Student: The target is a DUF559 domain-containing protein from a Cloacimonadota bacterium.

Its sequence is: MKYEKVSILSITKICRELRKNSTPSEKVFWEKVRAHRFMGLKFKRQEPIIFEYDNSKHFFVADFLCLNNKLIIEVDGKIHDYQKNHDKIRDNILTTLGYEVIRIKNEEVLNDVNLVMIKLKKKIDEMGKPCLSPTLSMERE

The starting design, a 66-residue minibinder, is: QSEEEMIVKAQASLYRAYQKNGKDAFEEIKKRFSEEQLRIALEELKKIGNPFVVDFVENILAIMDQ

Modelled complex:
């Protein structure tokens, strides 16, 4: 089964509308990362990730994308059983495209966003550590 | 608001439901849009979406046809 070509203009309109209607947890997280506020990194919100599959263009919308290190941050609510396979397959596609995906629960952001940012900084630092450190991902820096 | 703007708003609401909330969010979405608007938005999403979006759209359309 072949998928129809992705319309860039349609995706742009959808993403713009998603930005206008941010959830409470997305607003809280955005205030921490916008304007290079977090580690000097550039974040975008509701950003389309366009990819080709079977000669057609498709897209996912990332809640937050850090351009500097191809890091996607997803701020999610409760995970239903129906969505677990979808999230796994989606993350595998994104990983194949070179993205790292970090999932954060809505409750974590709403209850203590500062703790979320501390944990996130630790994860990002581990991604970018020099070769003389323990062997983890070197995708950043 | 133009009809085109309402269709885009429906598309965005439905995409968010697909992405985060599943079919539980659809009951609230039904309160904000007409059935005709929802059908147009769903068909347009199916045209531009990935296979998971298409599967979600087809499930919602089946619910609406009950």
């Amino acid at each position: 089964m072949k998928y129809e070509k992705v319309s860039i203009l349609s995706i742009t309109k959808i993403c713009r509308e998603l930005r206008k209607n941010s959830t409470p947890s997305e607003k809280v997280f955005w205030e921490k990362v916008r304007a290079h506020r977090f580690m000097g990194l550039k974040f975008k919100r509701q950003e389309p990730i366009i990819f080709e599959y079977d000669n057609s263009k498709h897209f996912f919308v990332a809640d937050f994308l850090c351009l500097n290190n191809k890091l996607i941050i997803e701020v999610d609510g409760k995970i239903h059983d129906y969505q677990k396979n979808h999230d796994k397959i989606r993350d595998n596609i994104l990983t194949t495209l070179g993205y790292e995906v970090i999932r954060i629960k809505n409750e974590e952001v709403l209850n203590d966003v500062n703790l979320v940012m501390i944990k996130l900084k630790k994860k990002i630092d581990e991604m970018g550590k020099p070769c003389l450190s323990p062997t983890l991902s070197m995708e950043r820096e | 608001q133009s009809e085109e703007e309402m269709i885009v708003k429906a598309q965005a609401s439905l995409y968010r439901a697909y992405q985060k909330n599943g079919k539980d969010a659809f009951e609230e979405i039904k309160k904000r849009f007409s059935e005709e608007q929802l059908r147009i938005a769903l068909e347009e999403l199916k045209k531009i979406g990935n296979p998971f979006v298409v599967d979600f759209v087809e499930n919602i359309l089946a619910i609406m046809d009950q």

How does it sit on the target?

Tutor: Binder helix 1 runs along target K13, I14, E17 and L18, then reaches an acidic cluster, where binder K20 forms salt bridges with target E26, D63 and D76. A second patch, from the end of binder helix 3 into helix 4, meets the target strand carrying H58, F59 and F60 and the helix carrying H86. These structures, and every effect on binding we discuss, are computed rather than measured.

Student: Round 1 pairs A12->G with Y15->R in helix 1. A12 rests against target E17 and L18, while Y15 contacts target F59 and V61 and hydrogen-bonds to the V61 backbone. What happens?

Tutor: The variant ranks far worse and cannot be placed reliably on the target. Glycine may loosen the helix, and arginine may suit the hydrophobic surface poorly, but their effects cannot be separated.

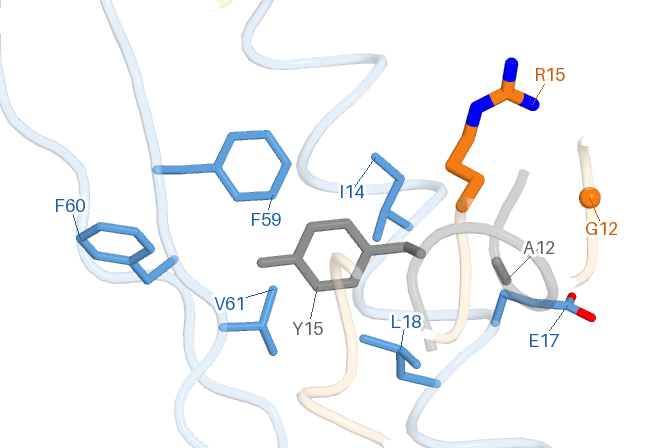
Y15->R and A12->G near target E17, L18, F59 and V61, with old side chains gray, new ones orange and target residues blue. Only one of the repeated predictions is pictured each time, with dashes for its possible hydrogen bonds; the description keeps to bonds found in a majority of the models.

Student: Round 2 is R16->Y. The arginine touches target L18 and T23, hydrogen-bonds to the backbone of target L18 and N21, and pairs with target E26.

Tutor: This is expected to be a much weaker binder. Tyrosine keeps only the L18 contact. Its rigid, neutral ring probably cannot reproduce the polar interactions of a long, flexible cation.

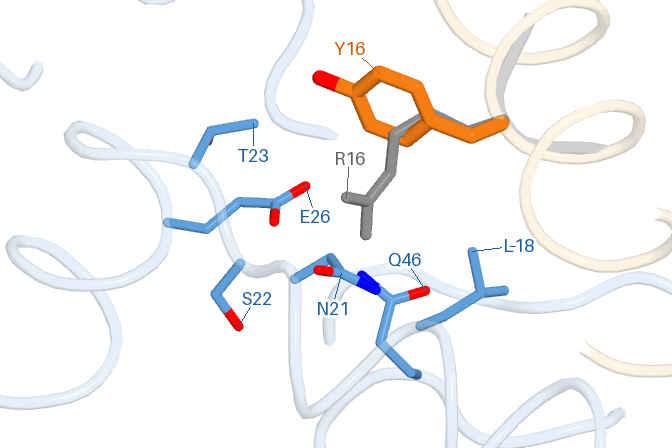
R16->Y beside target L18, N21, T23 and E26.

Student: Round 3 combines Q19->A and P51->K. Q19 hydrogen-bonds to the backbone of target V61, and P51, in helix 4, leans on target H58.

Tutor: The pair ranks better and becomes the incumbent, the design that further mutations build on. A19 only grazes target D87, as K51 does target H58, but binder F52 gains target Y53 and binder F56 gains target H86. Helix 4 may settle more snugly, though neither mutation can take sole credit.

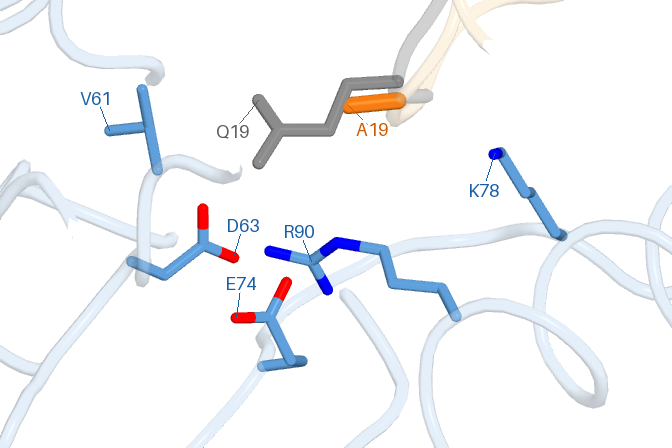
Q19->A among target V61, D63, E74, K78 and R90.

Student: What about Y18->H in round 4? This helix 1 tyrosine now just brushes target F60 and R90.

Tutor: It is computed to be unfavorable. Histidine makes faint contact with target Q83 and H86, and binder F56 loses H86. The larger ring may help support this part of the interface.

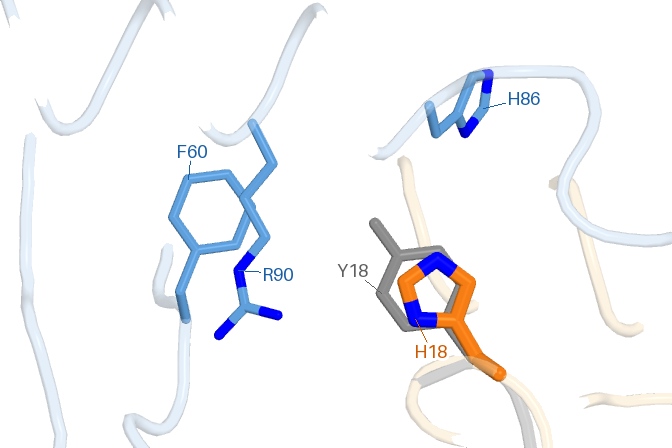
Y18->H near target F60, H86 and R90.

Student: Round 5 brings A12->L and G22->D. A12 sits against target E17 and L18, and G22, in a loop, skims target Q83.

Tutor: The result is a poorer predicted binder. The pose shifts, with leucine meeting target L9, K13, I14 and E17, while binder V8, K9 and Q11 lose their former partners. D22 finds no lasting contact. Crowding at position 12 is plausible, but losing the loop glycine could also matter.

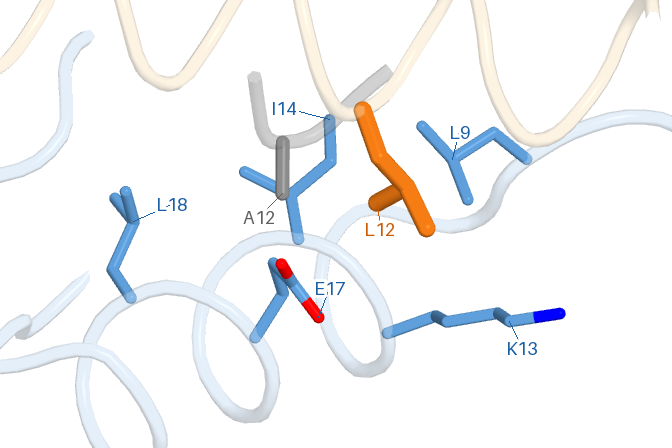
A12->L with target L9, K13, I14, E17 and L18.

Student: Round 6 tries Q11->M, where helix 1 lies against target I14.

Tutor: It ranks worse. Methionine touches the same isoleucine, while binder F52 replaces F56 against target H86. The contacts offer no clear explanation.

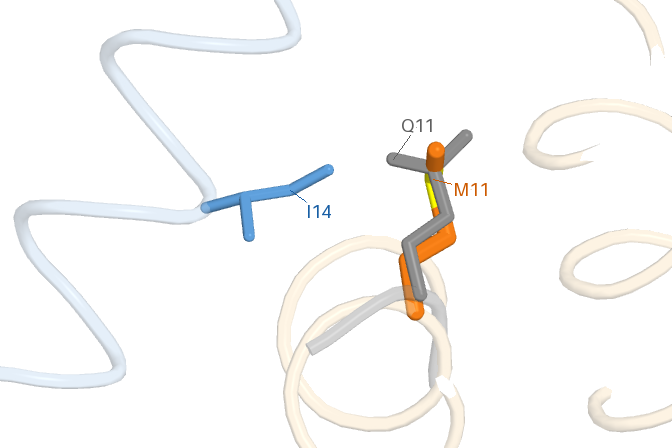
Q11->M beside target I14.

Student: In round 7, Y18->K replaces the tyrosine lying lightly against target F60 and R90. How does it fare?

Tutor: It is predicted to destabilize the complex greatly. Lysine puts a positive charge near target R90, and binder F56 again loses target H86. Repulsion probably adds to the cost of removing the ring.

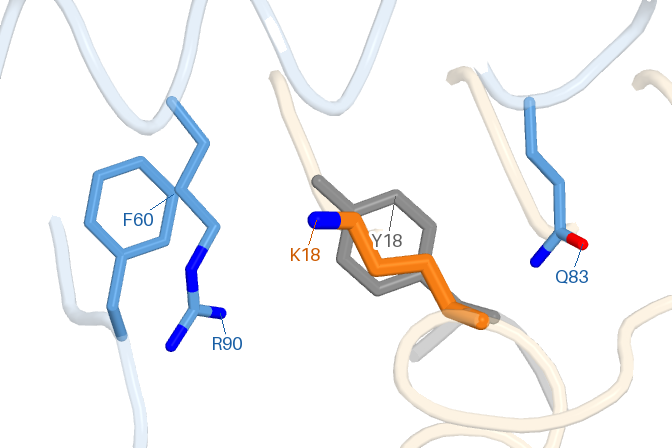
Y18->K near target F60, Q83 and R90.

Student: Round 8 is V8->K, at a helix 1 valine that leans on target K13.

Tutor: That ranks far worse, and no dependable pose emerges. A long, positive side chain may fit badly beside a target lysine, through both size and charge.

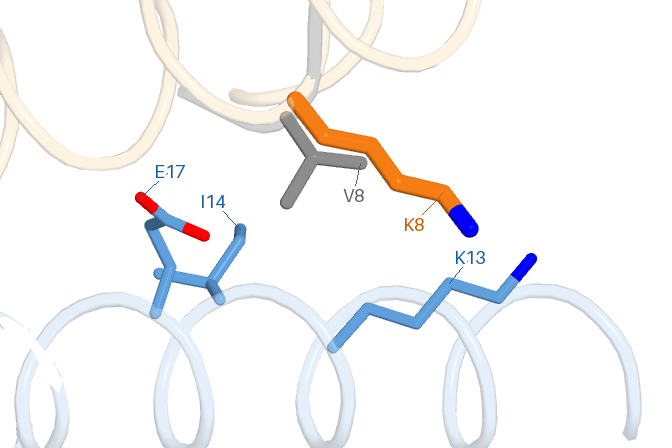
V8->K, laid onto the earlier design's pose, near target K13, I14 and E17.

Student: Round 9 joins A19->Q with I48->F. A19 is just within reach of target D87, and I48, in helix 3, nestles against target S10 and F59.

Tutor: The combination is computed to be unfavorable. Glutamine hydrogen-bonds to target E74 and the V61 backbone, while phenylalanine meets target V6 and S7 instead of the isoleucine's partners. The ring may be too bulky for the original niche, though neither mutation is tested alone.

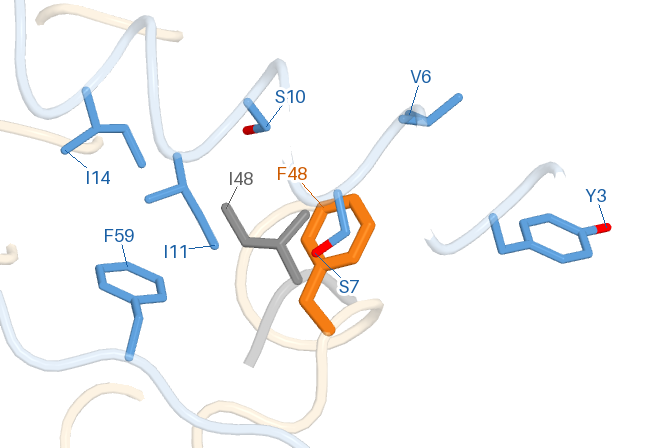
I48->F among target V6, S7, S10 and F59.

Student: Round 10 makes N21->E at the end of binder helix 1, where the asparagine has only glancing contact with target K78 and Q83.

Tutor: This is a better predicted binder and the new incumbent, keeping A19 and K51. Glutamate merely grazes target Q83, and farther away binder K9 gains a salt bridge with target E17. A negative charge might suit the neighborhood of target K78, but no direct contact establishes that.

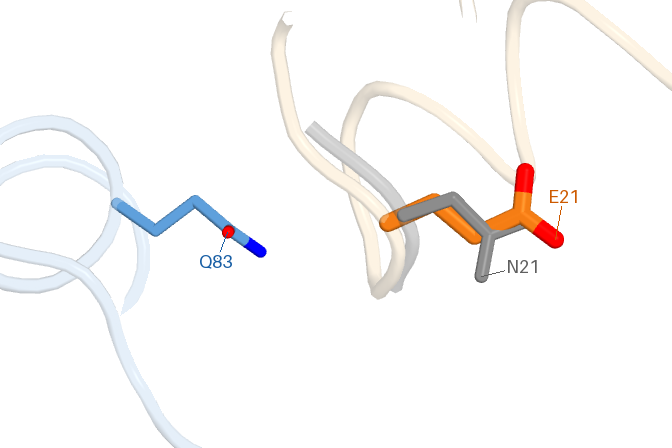
N21->E beside target Q83.

Student: And N50->D in round 11? This loop asparagine touches target F59 and hydrogen-bonds to its backbone.

Tutor: It ranks worse. Aspartate keeps a backbone hydrogen bond there and touches target H58, but binder Y15 and Y18 both lose target F60. Holding a charge against the strand may be costly and may disturb the neighboring fit.

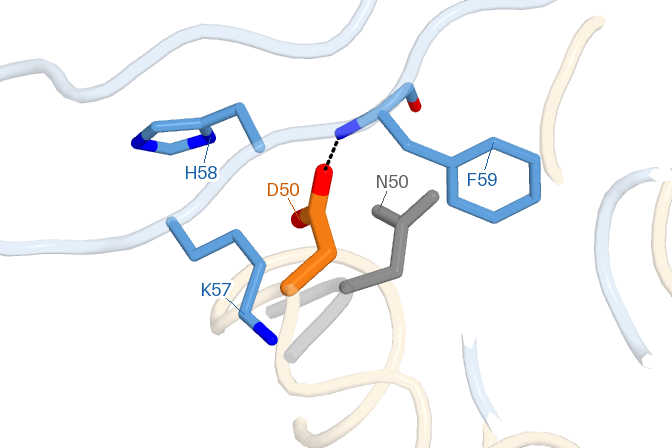
N50->D alongside target K57, H58 and F59.

Student: Round 12 is K23->V in helix 2. The lysine has no consistent partner on the target.

Tutor: It ranks about the same, so the incumbent stays. Valine brushes target Y82, and binder K51 gains a backbone hydrogen bond with target H58. Position 23 seems peripheral.

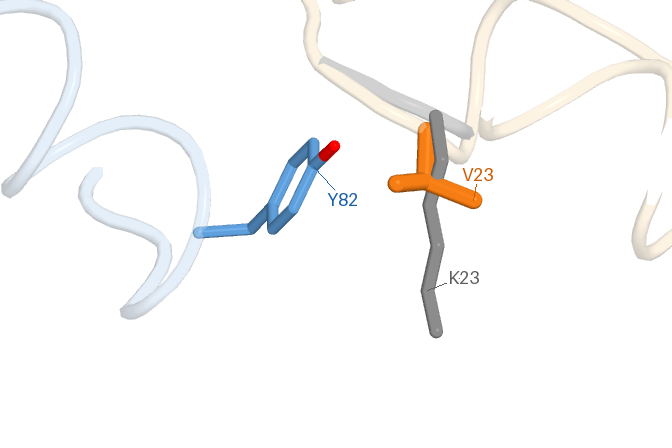
K23->V near target Y82.

Student: Round 13 applies Y18->H to the present incumbent, whose tyrosine rests against target F60 and H86.

Tutor: The variant is expected to be a weaker binder. H18 makes a backbone hydrogen bond with target Q83, but the tyrosine's contacts disappear, and binder Y15 also loses F60. The new bond apparently cannot replace the aromatic packing.

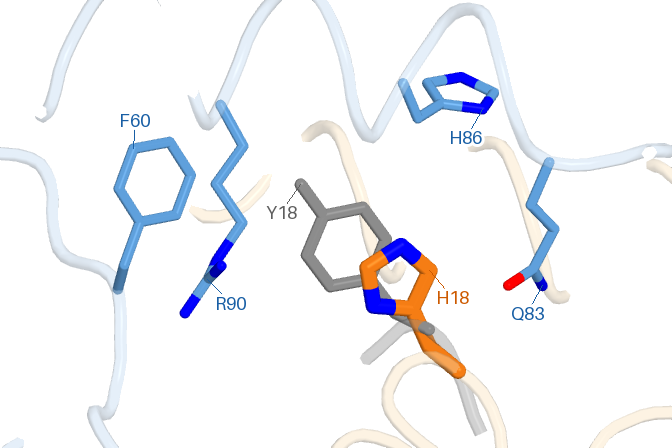
Y18->H with target F60, Q83, H86 and R90.

Student: Round 14 puts K23->V and N50->D together. K23 lacks a steady contact, while N50 holds target F59 and its backbone.

Tutor: Together they are predicted to destabilize the complex. Valine now lies against target Y82, and aspartate adds a hydrogen bond to target H58, yet binder Y15 and Y18 lose target F60, and binder K20 loses its bridge to target E26. The single mutations point to N50->D as the likely cause.

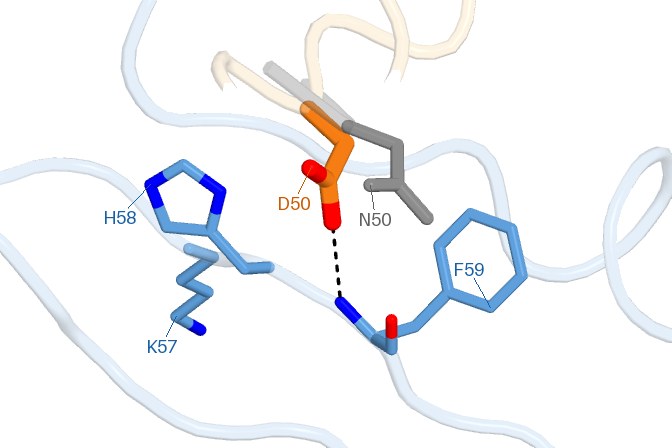
N50->D next to target K57, H58 and F59.

Student: Round 15 tests F52->I in helix 4. The phenylalanine is surrounded by target F51, Y53, H58, F60, I89 and I93.

Tutor: That gives a poorer predicted binder. Isoleucine retains the strand partners and adds a backbone hydrogen bond with target H58, but no longer reaches I89 and I93 on the target helix. It seems too short to span the pocket.

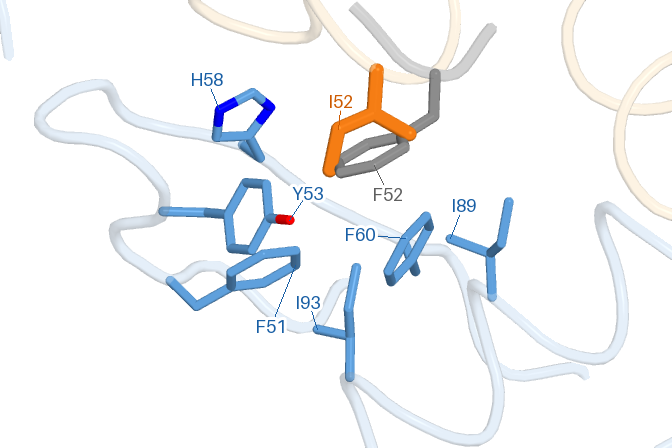
F52->I among target F51, Y53, H58, F60, I89 and I93.

Student: Round 16 combines Y18->H and N50->D, changing the residue against target F60 and H86 and the one bonded to target F59.

Tutor: This ranks far worse. H18 and D50 are left with marginal contacts to target Q83 and F59, respectively, and binder Y15 loses both target F60 and its bond to the V61 backbone. Each mutation is unfavorable alone, and disturbing both patches probably compounds the cost.

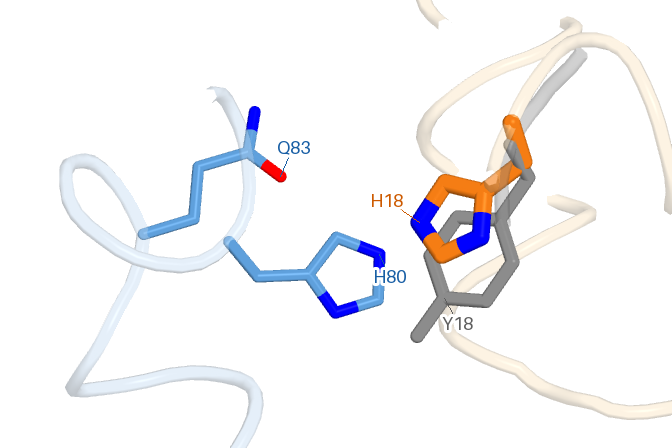
Y18->H near target H80 and Q83, with the old binder laid onto the new pose.

Student: What does V8->L do in round 17, at the valine against target K13?

Tutor: It is computed to be unfavorable. Leucine keeps K13 and adds target I14, so lost contacts are not the explanation. Taken with the lysine result, this suggests that the site prefers a compact side chain.

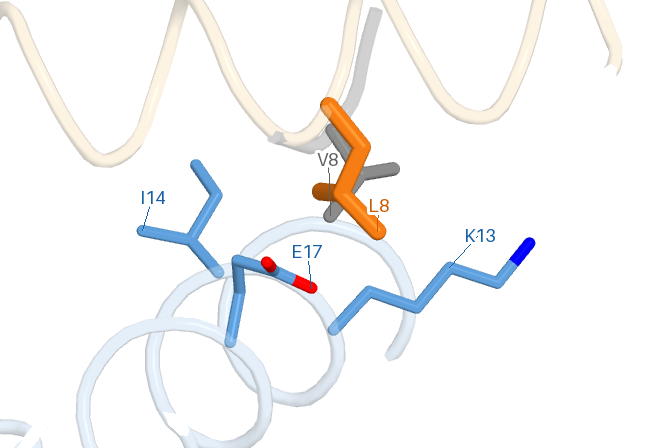
V8->L beside target K13, I14 and E17.

Student: Round 18 pairs R16->S with E21->K. R16 contacts target L18 and hydrogen-bonds to the backbone of target N21, while binder E21 skims target Q83.

Tutor: This is expected to be a much weaker binder. Serine scarcely reaches target L18, lysine still only skims Q83, and binder K9 loses its salt bridge with target E17. Losing the arginine's reach would fit round 2, but the charge reversal may contribute too.

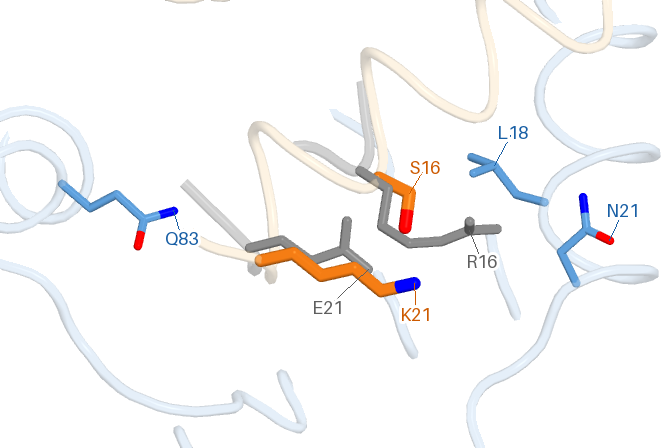
R16->S and E21->K with target L18, N21 and Q83.

Student: Which design is best overall?

Tutor: The incumbent from round 10, carrying Q19->A, N21->E and P51->K. It ranks far better than the start, and its interface is predicted with confidence.

Its sequence is: QSEEEMIVKAQASLYRAYAKEGKDAFEEIKKRFSEEQLRIALEELKKIGNKFVVDFVENILAIMDQ

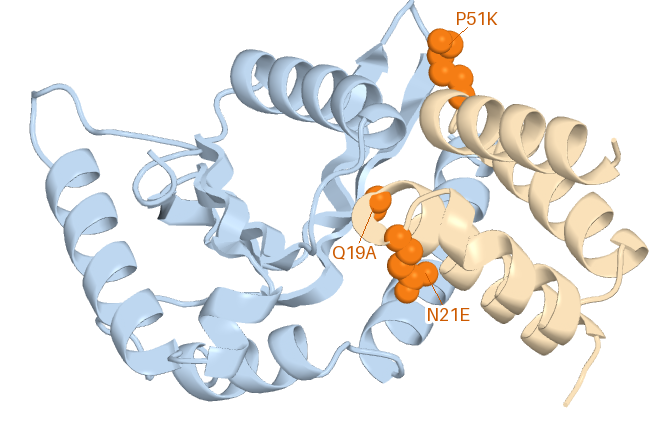
The whole final complex, with the target pale blue, the binder pale orange and the side chains that differ from the start as orange spheres.

Student: So what does this target want from a binder?

Tutor: Along binder helix 1, the predictions favor compact V8 and A12 against the target helix, Q11 over methionine beside target I14, and a long R16 reaching the backbone of target N21. They favor aromatic Y15 and Y18 around target F60, and K20 stays in the acidic cluster, although it is never varied. In the second patch, they favor aliphatic I48 and neutral N50 at target F59, with a large F52 ring spanning the hydrophobic pocket. A19 and K51 are favored as a pair, as is E21 at the rim.

On the binder, the predictions argue against lysine at 8 or 18, histidine at 18, tyrosine at 16, aspartate at 50 and a shorter side chain at 52. Extra bulk at 12 or 48 also looks risky, though the evidence there, as at 15, comes only from paired mutations. Added contacts or hydrogen bonds are not enough by themselves, and the favored design keeps the packing of both patches.